A nanobody against dihydroneopterin aldolase

This site on 7,8-dihydroneopterin aldolase from Brockia lithotrophica mixes small hydrophobic side chains with glutamates and arginines on helices, beside a proline-rich tail. A binder has to cover the greasy parts without burying charges unpartnered. All structures and binding outcomes here are computational estimates, and none has been measured.

Target: MDGRLDRFSGPGEGDAILLRGLLFYAHHGVRSEERVLGQRFRVDVELFLSLREAGKSDRLRDTLDYGEVYAVIAEVVERTQARLLEKIADTIALSVLRRFPKVEGLVVVLEKLSPPIPGAMESVGVRIVRTRQDFASELADSAASALPVAPSGDEIVPSEPLGRS

Starting nanobody: QVQLVETGGGLVQAGGSLRLSCVASGGNFLLVEMGWFRQAPGKERDFVAGIKLVLEDIYYQDSVKGRFTISRDNAKNTVYLQMNSLKPEDTAVYYCKAGYYSLGGPIQRQDVWGRGTLVTVSS

Computed backbone of the complex, before any changes:
């Protein structure tokens, strides 16, 4: 696990919520076996926000609900299909920042657990670090670029317009 | 368990407007996807408009683009369908369908349908 940030910038800074070892089955990748058969993916996130109020109040509204964070990540990973890990990781980061205004920034680590690469390895992945500044225009804009819809049987929204408005 | 209630249907003259609402309630959940479907007499239920709430992506059937607008109020777990420039062929029972995550126990994605609301557009 290598998604940690070593930064401090004042009182209450450096606090984070951790979700580690999130496992999903999804169909991201450029090769047909990845897109048709799928594979397991692992996500780890560190969410940077002050935990001071929650630590004093013991109230859920003063922190994040880990279940909601999980659901947002799961929706991105399991209900979309992209070519690049970088695109999915970036989409996770944007979606978390949109949904959870208290999050100042985050680290996302996203790994393929069965990459189609000959040779022994545990995984191939990306690690990104994002802040709200990295998405200033997207967070001000209600429209986002779509990922192609993942091939699943029970989608509410039909799978086929790429590039909708 | 989550339930959906549609409101706002009724009788309207061609060229008129209606606003449908779909309110989700029932425990601790996160609404992640919502779609409007319609079923005209003697026809299959067809997709009309939908929103992926996490990705903020919006989709419309071609025949309603420019006339219908989907929107949401996340605080109220409500999704709206503003229907303008209504035509007689828009007459149908309108259903909402939602995707959500239950949060009160094992977190699991589930789907649910609403009961439907009748829209009649007279010529």
């Amino acid at each position: 696990m290598d998604g940690r940030l070593d930064r401090f910038s004042g009182p209450g800074e450096g606090d984070a919520i951790l979700l580690r070892g999130l496992l999903f089955y999804a169909h991201h990748g450029v090769r047909s076996e990845e897109r048709v058969l799928g594979q397991r993916f692992r996500v780890d996130v560190e969410l940077f926000l002050s935990l001071r109020e929650a630590g004093k109040s013991d109230r859920l509204r003063d922190t994040l609900d880990y279940g909601e964070v999980y659901a947002v990540i799961a929706e991105v990973v399991e209900r979309t299909q992209a070519r690049l890990l970088e695109k999915i990781a970036d989409t996770i980061a944007l979606s978390v920042l949109r949904r959870f205004p208290k999050v100042e920034g985050l680290v996302v680590v996203l790994e393929k657990l069965s990459p189609p690469i000959p040779g022994a390895m545990e995984s191939v992945g990306v690690r990104i670090v994002r802040t709200r500044q990295d998405f200033a225009s997207e967070l001000a804009d209600s429209a986002a670029s779509a990922l192609p819809v993942a091939p699943s049987g029970d989608e509410i929204v039909p799978s086929e317009p790429l590039g909708r408005s | 368990q989550v339930q959906l209630v549609e409101t706002g249907g009724g009788l309207v003259q061609a060229g008129g407007s209606l606003r449908l609402s779909c309110v989700a309630s029932g425990g601790n959940f996160l609404l992640v996807e919502m779609g409007w479907f319609r079923q005209a007499p003697g026809k299959e239920r067809d997709f009309v408009a939908g929103i992926k709430l996490v990705l903020e992506d919006i989709y419309y059937q071609d025949s309603v683009k420019g006339r219908f607008t989907i929107s949401r109020d996340n605080a109220k777990n409500t999704v709206y369908l503003q229907m303008n420039s209504l035509k007689p062929e828009d007459t149908a029972v309108y259903y909402c369908k939602a995707g959500y995550y239950s949060l009160g126990g094992p977190i699991q994605r589930q789907d649910v349908w609403g009961r439907g609301t009748l829209v009649t557009v007279s010529s």

Numbering is sequential along each chain, and residues belong to the nanobody unless assigned to the target.

We begin with D57E and L103S. Asp57 in CDR2 rests on target Ala146, and Leu103 in CDR3 on target Gly67 and Glu68. Predicted binding is weaker. Glu57 finds no stable partner and Ser103 only grazes target Asp65, so lost packing is the likely cost.

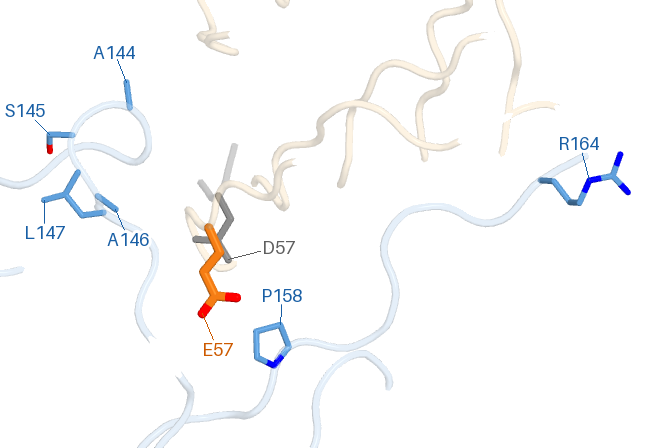
D57E near target Ala146 and Leu147, with the old side chain gray, the new one orange and target residues blue. Dashes in these pictures mark polar contacts in a single prediction; only those that persist from model to model count as bonds in the text.

Next come L30W and A98I. Leu30 in CDR1 brushes target Glu68, Ala71, Val72 and Arg99, while Ala98 in CDR3 just reaches target Ile156. The pair ranks far lower, with no reliable placement on the target. Either larger side chain could be crowding its surroundings.

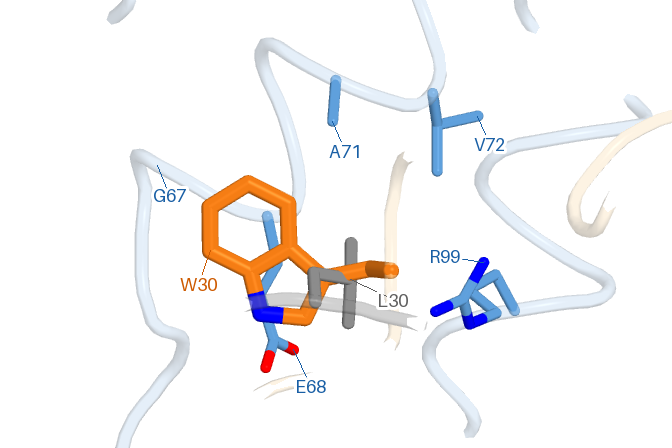
L30W with target Glu68, Ala71, Val72 and Arg99.

V32A and Q110G change a CDR1 valine lying against target Glu75 and a CDR3 glutamine without a lasting contact. This is a predicted gain, and it becomes the working design. Ala32 still meets target Glu75, but the nanobody shifts: Tyr101 gains packing and a hydrogen bond to that glutamate, and Leu55 reaches target Val76. Less bulk or a freer loop may allow better seating.

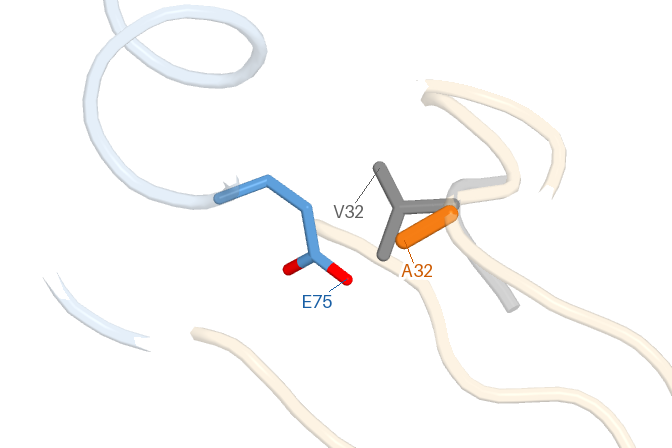
V32A beside target Glu75.

L55I and D111E follow. Leu55 in CDR2 covers target Val76 and Thr80, and Asp111 in CDR3 skims target Ile156. The ranking hardly moves, so neither is kept. Ile55 retains target Thr80 and exchanges the valine contact for a backbone hydrogen bond to target Arg98, perhaps an even trade. Glu111 has no regular partner.

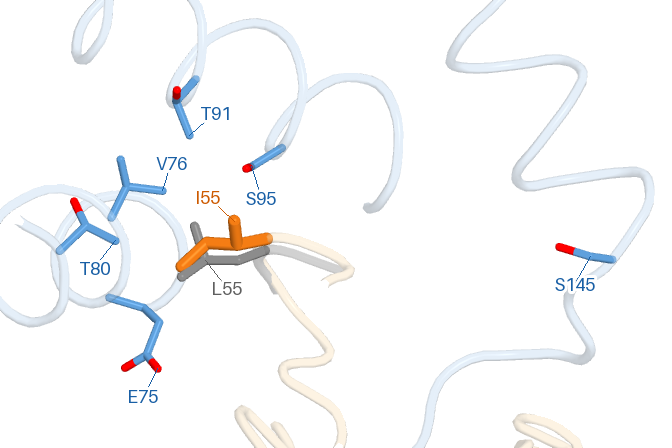
L55I among target Glu75, Val76 and Thr80.

In CDR2, K52L and Y59D replace residues that lean on target Val157, the lysine also forming a salt bridge with target Glu155. Predicted binding is about the same, and the working design stands. Asp59 now meets target Leu162, as Leu52 does faintly. The tail seems to offer alternative contacts.

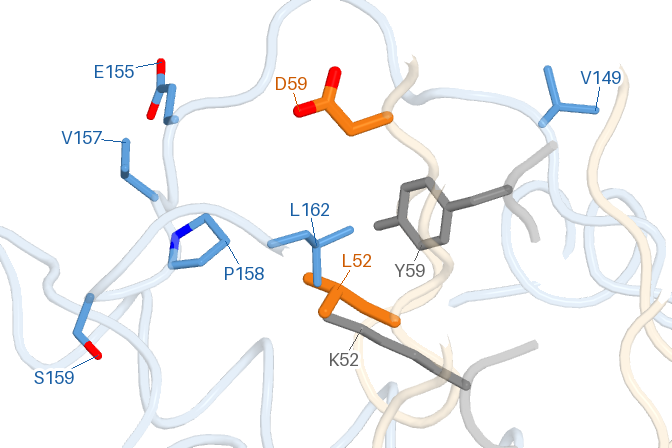
K52L and Y59D with target Glu155, Val157 and Leu162.

Y101T and R109S alter CDR3. Tyr101 lies over target Ala71, Ala74 and Glu75, hydrogen bonding to the glutamate's backbone and side chain. Arg109 pairs with that same carboxylate and runs alongside target Arg79. The predicted loss is large, and no dependable complex emerges. The short replacements probably cannot reach the glutamate.

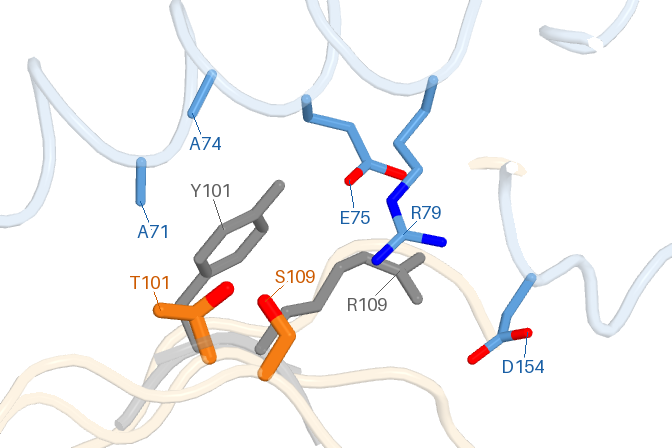
Y101T and R109S overlaid on the earlier design's pose, near target Glu75 and Arg79.

The next step combines L31D in CDR1 with D57Y. Leu31 lightly touches target Arg99, and Asp57 now just skirts target Ser145 and Ala146. The variant ranks far lower and cannot be placed with confidence. Such faint original contacts do not explain the drop.

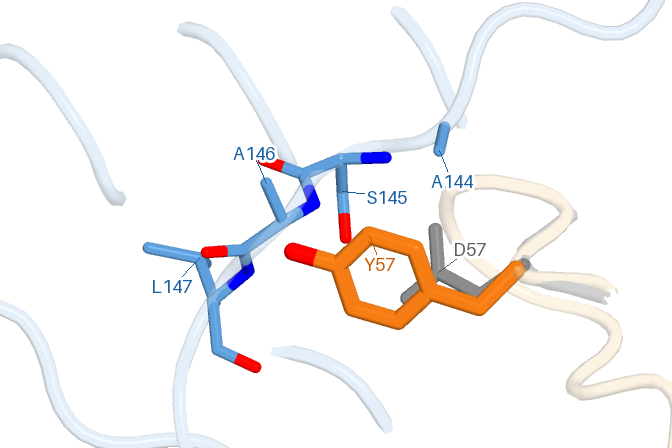
D57Y overlaid on the earlier design's pose, near target Ser145 and Ala146.

E33W comes with Y101F. Glu33 in CDR1 hydrogen bonds to the backbone of target Ile156 and Val157, and sits near the like charge of target Glu75, the partner of Tyr101. Predicted binding is much weaker. Trp33 touches target Ile156 and Phe101 keeps target Ala71 and Ala74, but both positions lose their hydrogen bonds. New packing elsewhere apparently cannot compensate.

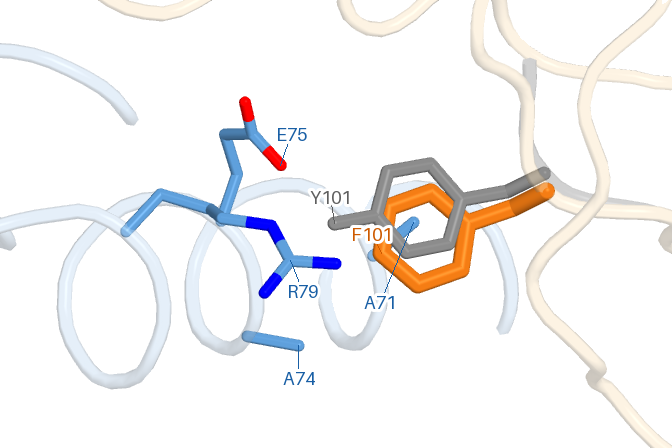
Y101F with target Ala71, Ala74 and Glu75.

A32G and Y101S both shorten side chains that contact target Glu75. The result is a large predicted loss, with no convincing binding arrangement. Removing the aromatic ring probably uncovers the helix, and glycine may also loosen CDR1.

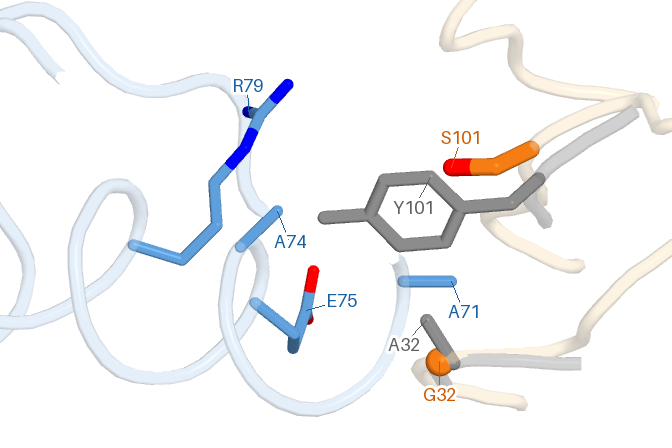
Y101S and A32G overlaid on the earlier design's pose, by target Ala71, Ala74 and Glu75.

R109F, made alone, removes a positive charge that pairs with target Glu75 but lies close to target Arg79. It is predicted to bind more weakly. Phe109 still rests against the target arginine, while Leu55 slips off target Val76. The salt bridge seems worth more than relief from the nearby repulsion.

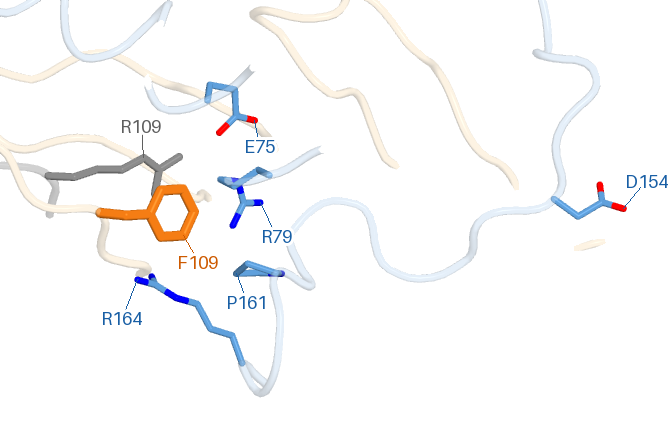
R109F near target Glu75 and Arg79.

R109Y replaces the same bridging arginine, together with I107L at a CDR3 residue covering target Gly67 and Tyr70. This ranks far lower. Leu107 contacts target Tyr70 and Ala71, and Tyr109 hydrogen bonds to target Arg79 and touches target Arg164. Target Glu75, however, loses both its salt bridge and its contact with Ala32, which plausibly outweighs those additions.

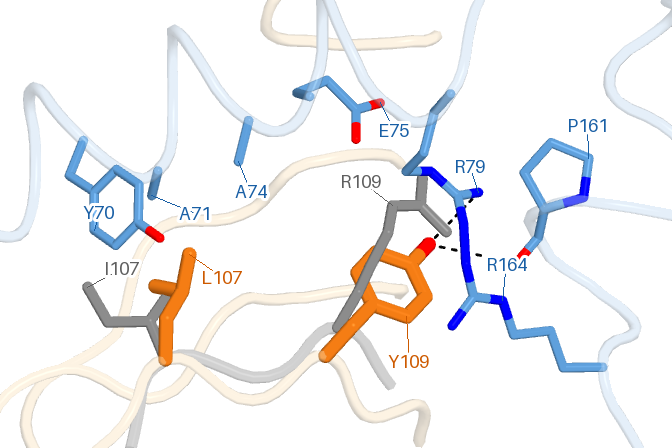
R109Y and I107L with target Tyr70, Glu75, Arg79 and Arg164.

L55E and Y101F change the leucine on target Val76 and Thr80 and the tyrosine bonded to target Glu75. Predicted binding is far weaker, and the complex is left uncertain. A carboxylate on a largely nonpolar patch could be costly, as could the missing hydroxyl.

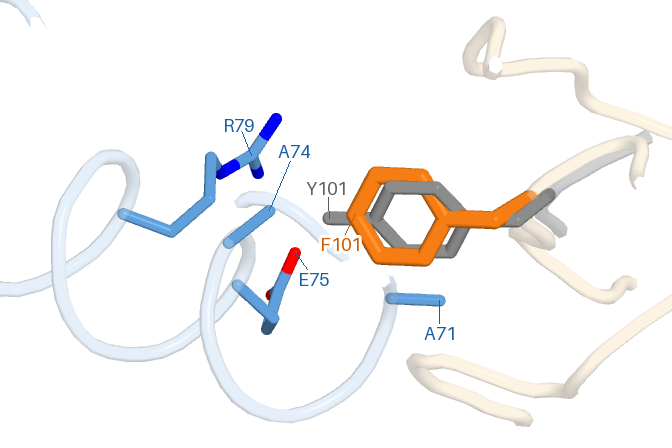
Y101F near target Ala74, Glu75 and Arg79.

L30F stands alone, at a leucine that now lies against target Glu68 and Arg99. The variant ranks higher and becomes the working design. Phe30 keeps both contacts and adds target Ala71 and Val72, although Leu55 leaves target Val76. A flat ring appears to suit these small hydrophobic residues. The earlier tryptophan may have been too large, or A98I may have caused that loss.

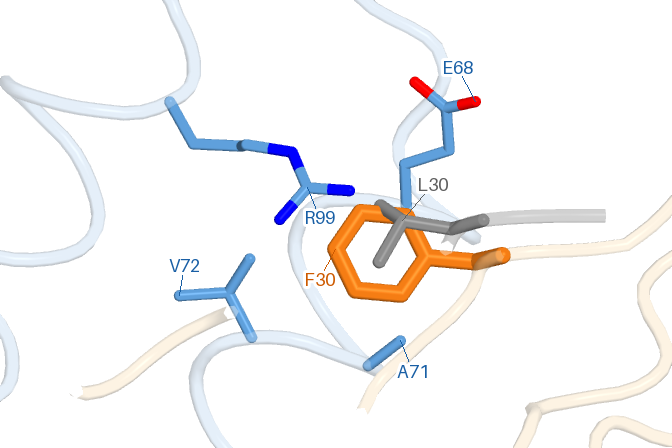
L30F with target Glu68, Ala71, Val72 and Arg99.

N28S changes a CDR1 asparagine with no persistent target contact. Predicted binding is essentially unchanged, and the mutation is dropped. Ser28 finds no partner either, as expected outside the interface.

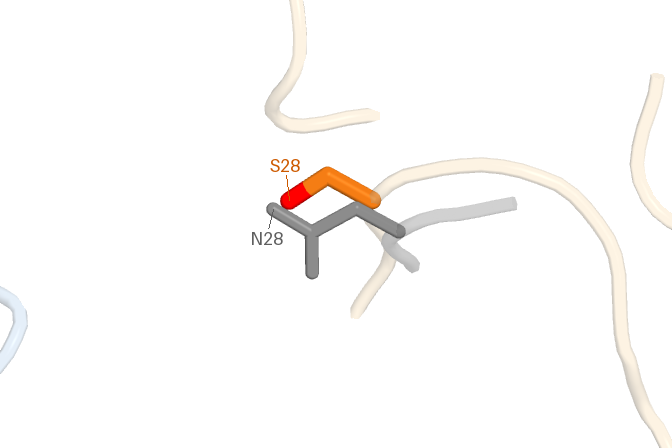
N28S, with no target residue close enough to draw.

D57E returns alongside I107V. Asp57 now touches target Val149, and Ile107 still covers target Gly67 and Tyr70. The pair ranks about level and is not kept. Glu57 has no settled contact, and Val107 holds only target Tyr70. This tolerance hints that L103S drove the first step's loss, though the background differs.

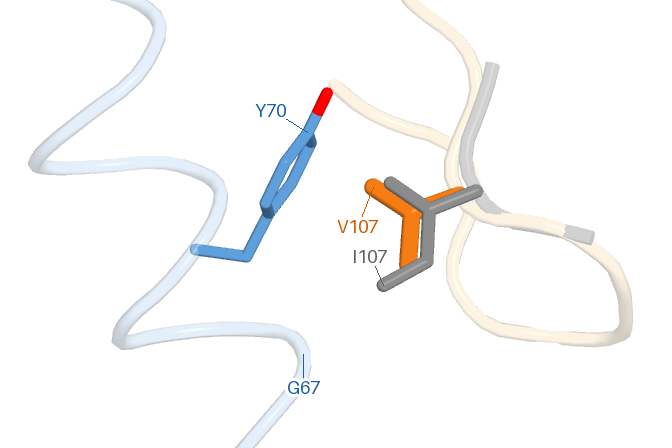
I107V beside target Gly67 and Tyr70.

K52L is then paired with E56W in CDR2. Lys52 now only grazes target Arg79, Pro151 and Ser152, while Glu56 forms a salt bridge with target Arg98 and a hydrogen bond with target Ser142. The variant is predicted to bind more tightly, and both mutations are kept. Trp56 spreads across target Arg98, Ser142, Leu147 and Pro148, and Leu52 meets target Pro158. As the nanobody shifts, Ile51 reaches target Pro148, and hydrogen bonds link Glu33 to the backbone of target Leu162 and the Val54 backbone to target Ser95. Broader nonpolar contact probably repays the lost salt bridge, though neither mutation is tested alone.

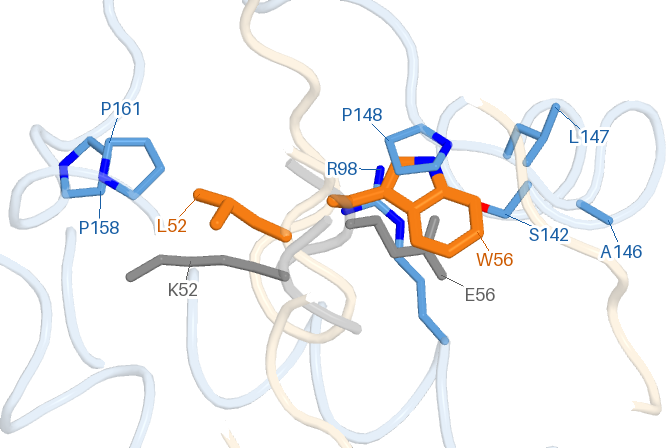
E56W and K52L with target Arg98, Ser142, Leu147, Pro148 and Pro158.

The best design thus carries L30F, A32 from V32A, K52L, E56W and Q110G. It ranks far above the start, and its interface is confidently predicted.

Final nanobody: QVQLVETGGGLVQAGGSLRLSCVASGGNFFLAEMGWFRQAPGKERDFVAGILLVLWDIYYQDSVKGRFTISRDNAKNTVYLQMNSLKPEDTAVYYCKAGYYSLGGPIQRGDVWGRGTLVTVSS

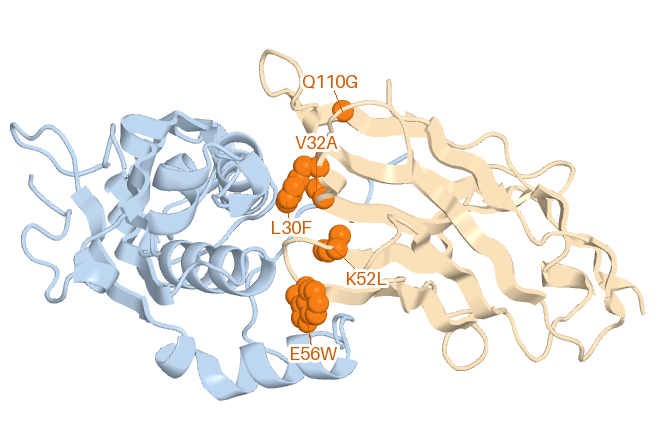
The final complex, target pale blue and binder pale orange, with side chains that differ from the start as orange spheres.

The predictions favor a binder organized around target Glu75, with tyrosine at 101 for packing and hydrogen bonds, arginine at 109 for the salt bridge, and a small alanine at 32. Around that polar center they favor hydrophobic cover: phenylalanine at 30 over target Ala71 and Val72, an aliphatic residue at 55, and Trp56 with Leu52 against the tail. Leu103 and Glu33 look worth keeping, while position 28 seems to matter little. The predictions argue against trading the glutamate's partners for packing alone and, less certainly because those mutations came in pairs, against acidic residues at 31 or 55.